Student: The target is an SCP2 domain-containing protein from bacteria: MEDRMAYKFLSEDWIKAYAEEWNKNEKLMNDLKNFSASIKYYVEGKENDAVELIIEKGKAVSAGKADPNKRYDFELWASLENWKKLATGEMGPRAAMLTKRLKFKGSMITAMKYMGAFEESLKMMGRVPTVWDV
The starting nanobody is: QVQLVETGGGLVQAGGSLRLSCAASGNVPRNVAMGWYRQAPGKQRELVAAISRSGKTAYADSVQGRFTISRDNAKNAVYLQMNSLTPEDTAVYFCNAITEYVDAGDDLFDYWGQGTQVTVSS

Tutor: Every structure and binding effect here is a model's prediction, not an experimental finding.

Student: Numbering sequentially along each chain, the first mutant is S52D. The binder's S52, in CDR2, only grazes the target's I109. Do we lose affinity?

Tutor: No, predicted affinity is kept. Aspartate makes the same faint contact, so the added charge apparently finds nothing useful to do. The starting design remains the current lead.

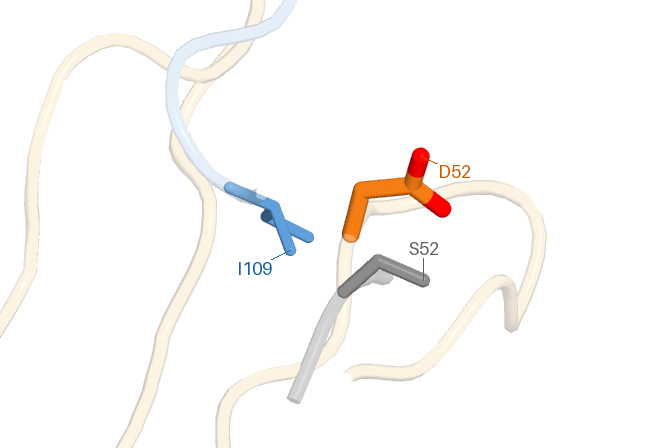
S52D beside target I109, with the old side chain gray, the new one orange and target residues blue. Only one of the repeated predictions is pictured each time, with dashes for its possible hydrogen bonds; the text follows the consensus of the predictions, so the two can differ.

Student: The binder's Y101, in CDR3, lies against target K105, G106 and S107. What does Y101F do to binding?

Tutor: Predicted binding is essentially unchanged. Phenylalanine loses the K105 contact but keeps the other two, suggesting that the hydroxyl contributes little. We keep tyrosine.

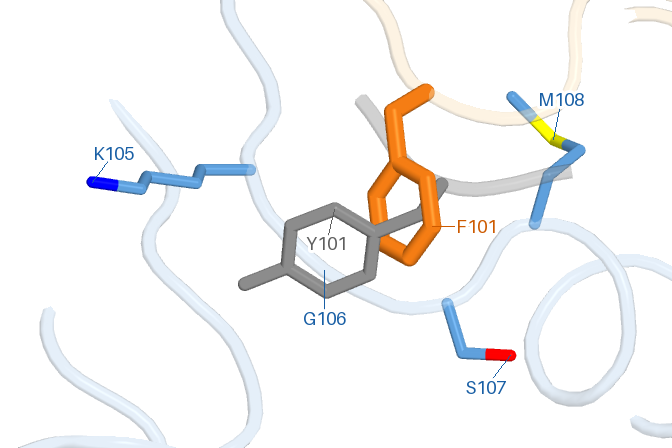
Y101F with target K105, G106, S107 and M108.

Student: In CDR3, N96 just brushes target R94 and M112, while D110 forms a salt bridge with R94 and rests on target L98. Would I regret ordering N96Y with D110N?

Tutor: Not really; modelled binding is about the same. Tyrosine settles against M112, while N110 loses the salt bridge and hardly reaches L98. The binder's L108 also leaves target M97. New packing may offset these losses, but the pair hides each edit's effect. Neither is kept.

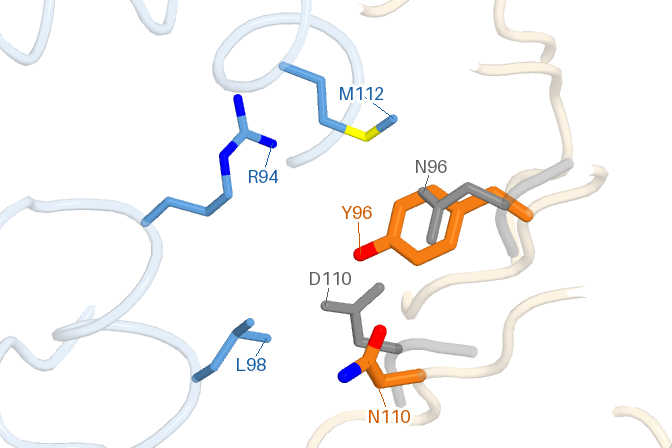
N96Y and D110N with target R94, L98 and M112.

Student: Also in CDR3, E100 makes a backbone-to-backbone hydrogen bond with target M108, and the binder's L108 contacts target M97, L98 and M108. Does E100D with L108A give better affinity than the current lead?

Tutor: Yes, better predicted affinity, and this mutant becomes the current lead. Locally, contacts shrink: D100 only skims M108, A108 keeps just L98, and the binder's V102 loses its hold on target F104 and G106. Elsewhere, binder A50 gains target M112, A58 gains I109, and D61 forms a salt bridge with K113. Shorter side chains may let the nanobody seat differently, though neither edit can be credited alone.

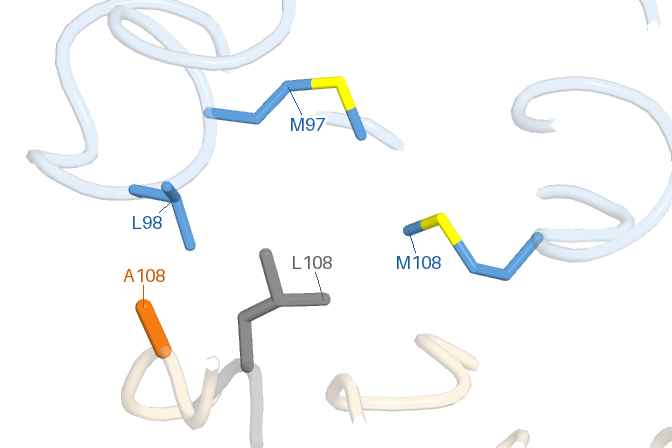
L108A with target M97, L98 and M108.

Student: In CDR2, A58 sits against target I109 and K113, and Y59 hydrogen-bonds to K113 through its backbone. Does A58P with Y59F improve, impair or maintain binding?

Tutor: It likely impairs it severely, and both edits are dropped. No reliable bound arrangement emerges, so there are no new contacts to read. Proline restricts the backbone and could disturb the neighboring hydrogen bond, but losing the tyrosine hydroxyl may matter too.

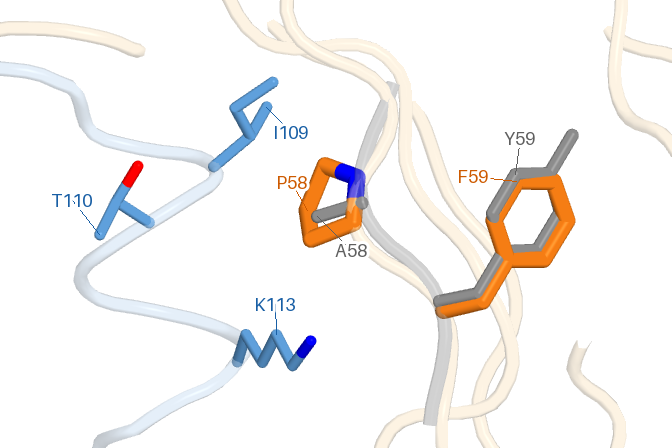
A58P and Y59F laid onto the earlier design's pose, with target I109, T110 and K113.

Student: The binder's A50, in CDR2, nestles against target I109 and M112. Is A50Y enhancing, neutral or detrimental?

Tutor: Detrimental, by prediction, so alanine stays. Tyrosine touches the same two residues and binder V102 gains target M108, but framework residues Y37 and L47 both lose M112. The large ring probably crowds its neighbors off that methionine.

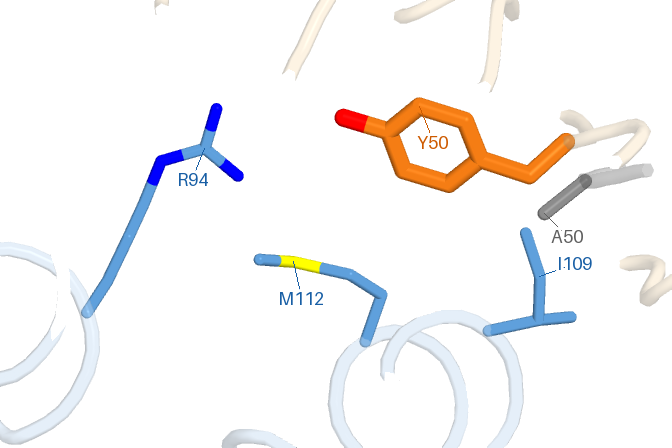
A50Y with target R94, I109 and M112.

Student: In the current lead, CDR3's V102 has no consistent contact with the target. If we make V102F, do we lose affinity?

Tutor: No, we are predicted to gain it, and V102F is carried forward. Phenylalanine only brushes target M108, too little to explain the gain. An aromatic ring is at least a plausible match for this methionine-rich surface.

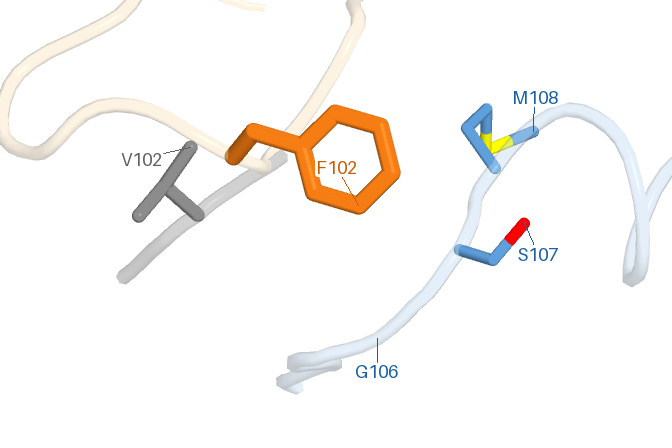
V102F with target G106, S107 and M108.

Student: The binder's N96 now hydrogen-bonds to target R94. What consequence does N96G have?

Tutor: Predicted binding becomes much weaker, and the model cannot place the binder with confidence. Glycine removes the hydrogen-bonding amide and may loosen the base of CDR3. The earlier mutant containing N96Y replaced this asparagine before the bond appeared, which may explain why it was tolerated. We keep N96.

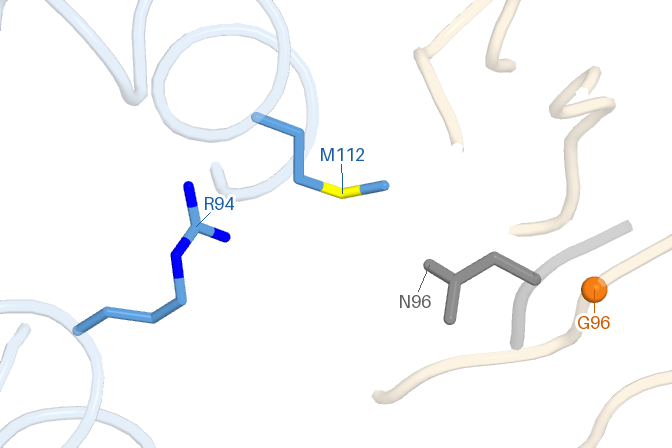
N96G with target R94 and M112.

Student: CDR2's K56 lightly touches target I109, and CDR3's I98 lies among target L98, M108 and M112. Would I regret ordering K56I with I98D?

Tutor: Probably; predicted binding gets far worse, with no dependable pose, and we keep neither. Burying a charge among three hydrophobic side chains is the likelier cause, although K56I could contribute.

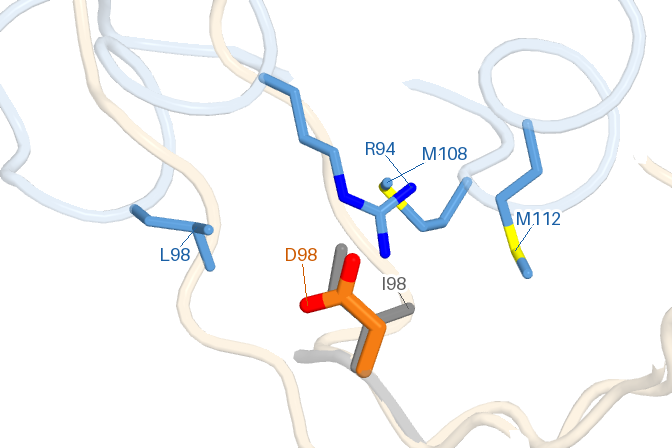
I98D laid onto the earlier design's pose, with target R94, L98, M108 and M112.

Student: The binder's D100 makes only slight contact with target M108. Does D100I beat the current lead on affinity?

Tutor: No, its computed affinity is poorer. Isoleucine does reach target M97 and M108, but binder I98 loses M108 and S52 loses I109. The new side chain seems to gain its contacts at the expense of existing ones, so aspartate stays.

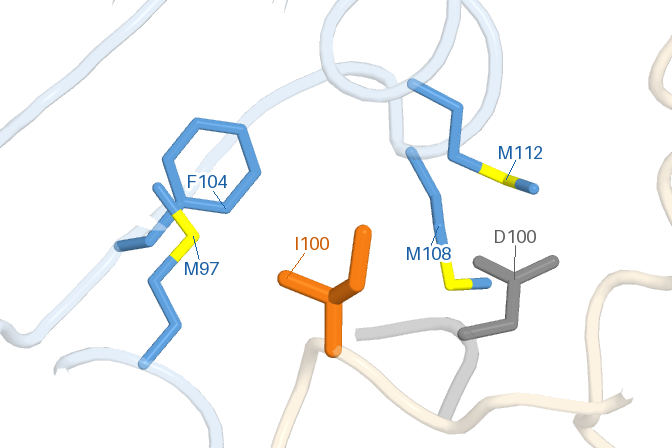
D100I, with the old binder laid onto the new pose, beside target M97, F104, M108 and M112.

Student: The binder's S52 now rests against target I109. What is your estimate for S52F?

Tutor: It likely impairs binding badly, leaving no trustworthy pose. Aspartate was tolerated here in the starting design, so the problem is probably size, with too little room for a ring beside I109. Serine stays.

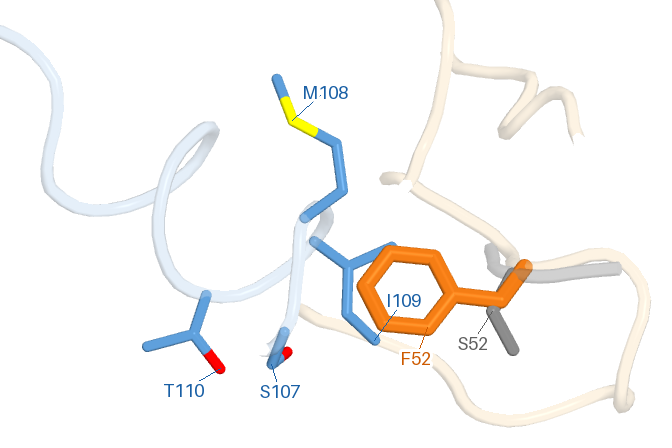
S52F laid onto the earlier design's pose, with target S107, M108, I109 and T110.

Student: CDR3's D107 began with a salt bridge to target K100, but has no lasting contact in the current lead. How would you classify D107P?

Tutor: As enhancing in the predictions, and it joins the current lead. Proline itself only grazes K100, but binder F102 gains target L98, and the backbone of binder D103 hydrogen-bonds to K100. Proline may hold the loop in a shape that presents these residues better.

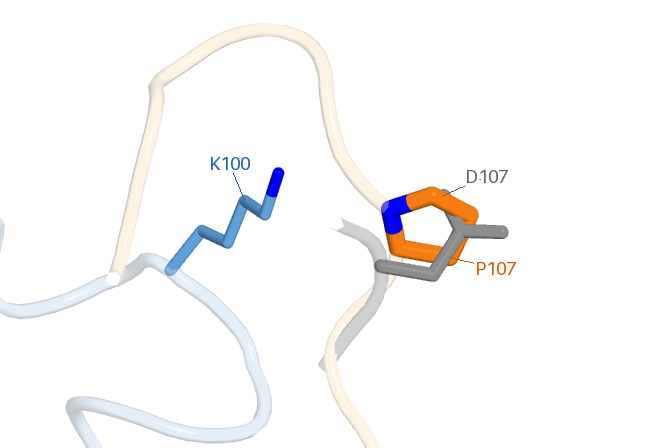
D107P with target K100.

Student: Back to the binder's N96 and its hydrogen bond with target R94. Do we lose affinity with N96F?

Tutor: Yes, predicted affinity falls sharply, so the edit is dropped. The ring meets target M112 and binder Y101 gains G106, but the R94 bond is gone. Binder A50, S52 and F102 also lose target M112, I109 and M97, respectively. The similar N96Y was tolerated alongside D110N in the starting design, so the need for asparagine seems to depend on how the binder now sits.

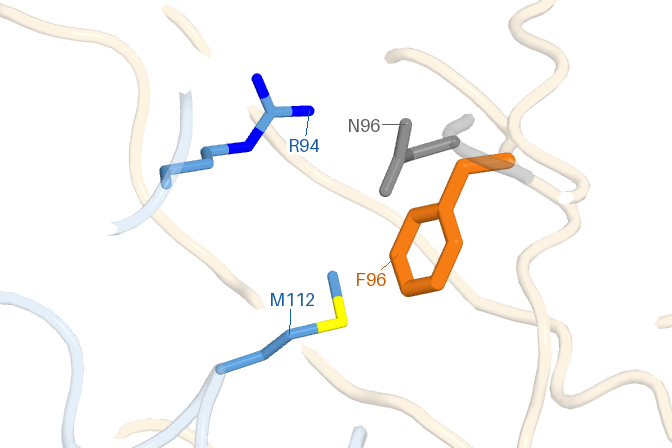
N96F with target R94 and M112.

Student: CDR3's A104 hydrogen-bonds to target K100 through its backbone. What does A104D do to binding?

Tutor: Predicted binding becomes stronger, making this mutant the current lead. Aspartate keeps the backbone bond and adds a salt bridge with target K103. The gain probably comes from pairing with a nearby lysine while preserving what was already there.

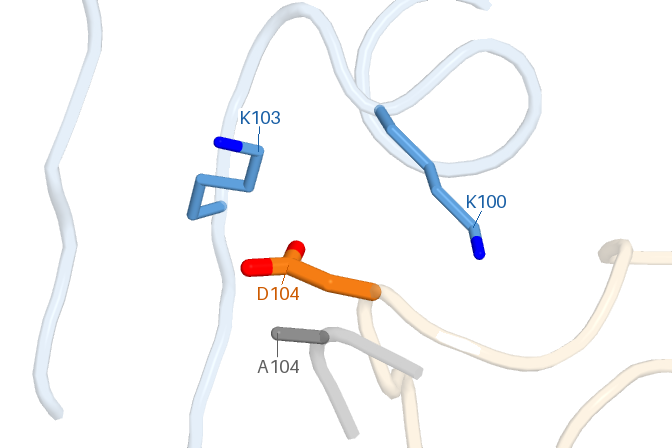
A104D with target K100 and K103.

Student: The binder's P107 skims target K100, and its A108 contacts target L98. Would I regret ordering P107D with A108L?

Tutor: Probably; modelled binding gets much worse, and neither edit is kept. D107 finds no stable partner. Leucine touches both L98 and K100, but binder D103 loses its backbone bond to K100. Both edits restore starting residues and may undo a favorable loop shape. Proline helped on its own earlier, but the leucine's share of this loss is unknown.

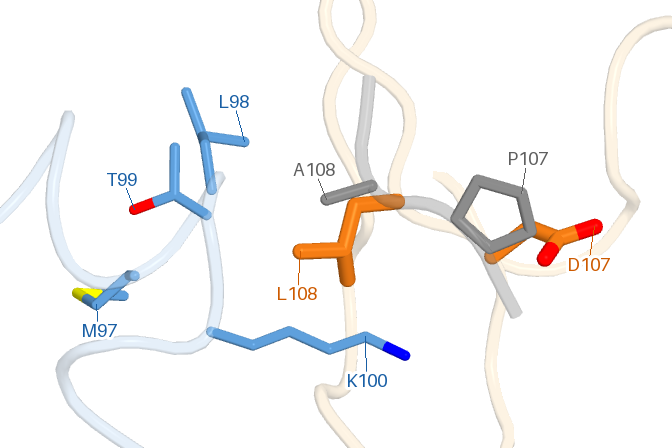
P107D and A108L with target M97, L98, T99 and K100.

Student: The binder's I98 still contacts target L98, M108 and M112. Does I98V give better affinity than the current lead?

Tutor: No, predicted affinity is about equal, and we keep isoleucine. Valine loses L98, and binder D104 loses its backbone bond to target K100. Both methionine contacts survive, however, so a slightly smaller branched side chain appears sufficient.

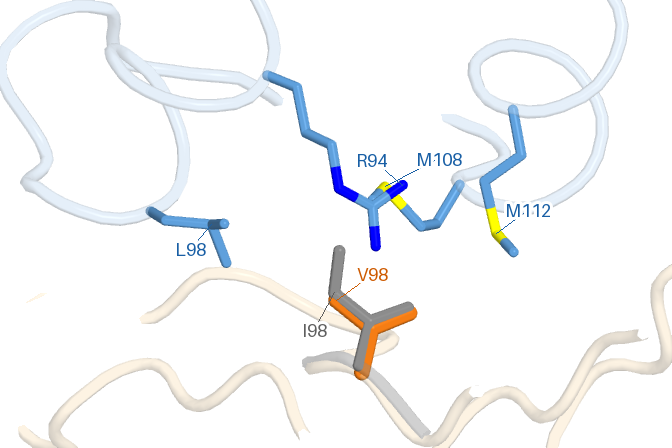
I98V with target R94, L98, M108 and M112.

Student: With binder S52 against target I109, and I98 against that same hydrophobic trio, does S52G with I98L improve, impair or maintain binding?

Tutor: It likely impairs it greatly, so both are dropped. Glycine scarcely reaches I109, and leucine contacts R94, L98 and M112 but misses M108. Leucine branches farther from the backbone than isoleucine or valine and may fit poorly, while glycine may loosen CDR2. This mutant cannot separate the two.

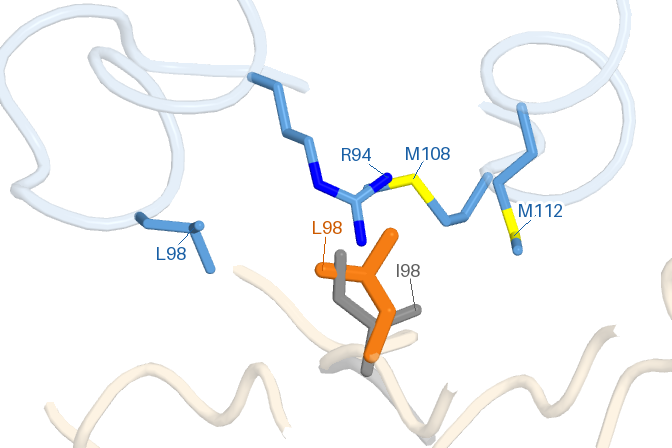
I98L with target R94, L98, M108 and M112.

Student: Which design is best overall?

Tutor: The one carrying E100D, V102F, A104D, D107P and L108A, all in CDR3. It is predicted to bind far better than the start, with a confidently modelled interface: QVQLVETGGGLVQAGGSLRLSCAASGNVPRNVAMGWYRQAPGKQRELVAAISRSGKTAYADSVQGRFTISRDNAKNAVYLQMNSLTPEDTAVYFCNAITDYFDDGDPAFDYWGQGTQVTVSS

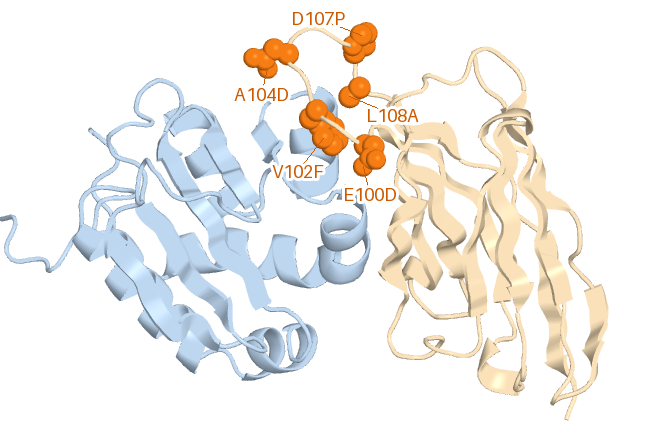
The final complex, with the target pale blue, the binder pale orange and side chains that differ from the start as orange spheres.

Student: What does this target want from a binder?

Tutor: The predictions favor close hydrophobic packing on its helical patch of M97, L98, M108, I109 and M112. The binder supplies isoleucine or valine at 98 and phenylalanine at 102, which in the final design reaches target M97, L98, F104 and M108. Small residues at binder positions 50, 52 and 58 fit against I109, while Y37 and L47 cover M112.

Around that patch, they favor polar partners for the target's positive charges. Target R94 takes hydrogen bonds from binder Y37 and N96 and a salt bridge from D110. Target K113 pairs with binder D61 and the backbone of Y59, and target K103 with binder D104. Target K100 bonds to the backbone of binder D103, D104 and D106, in a loop that does best with proline at 107 and, less certainly, alanine at 108.

They argue against large rings at binder positions 50 and 52, isoleucine at 100, and replacing N96 once it bonds to R94. Aspartate or leucine at 98 and proline at 58 are suspect, though each appears only alongside another edit. Above all, avoid gaining a local contact by displacing the packing around it.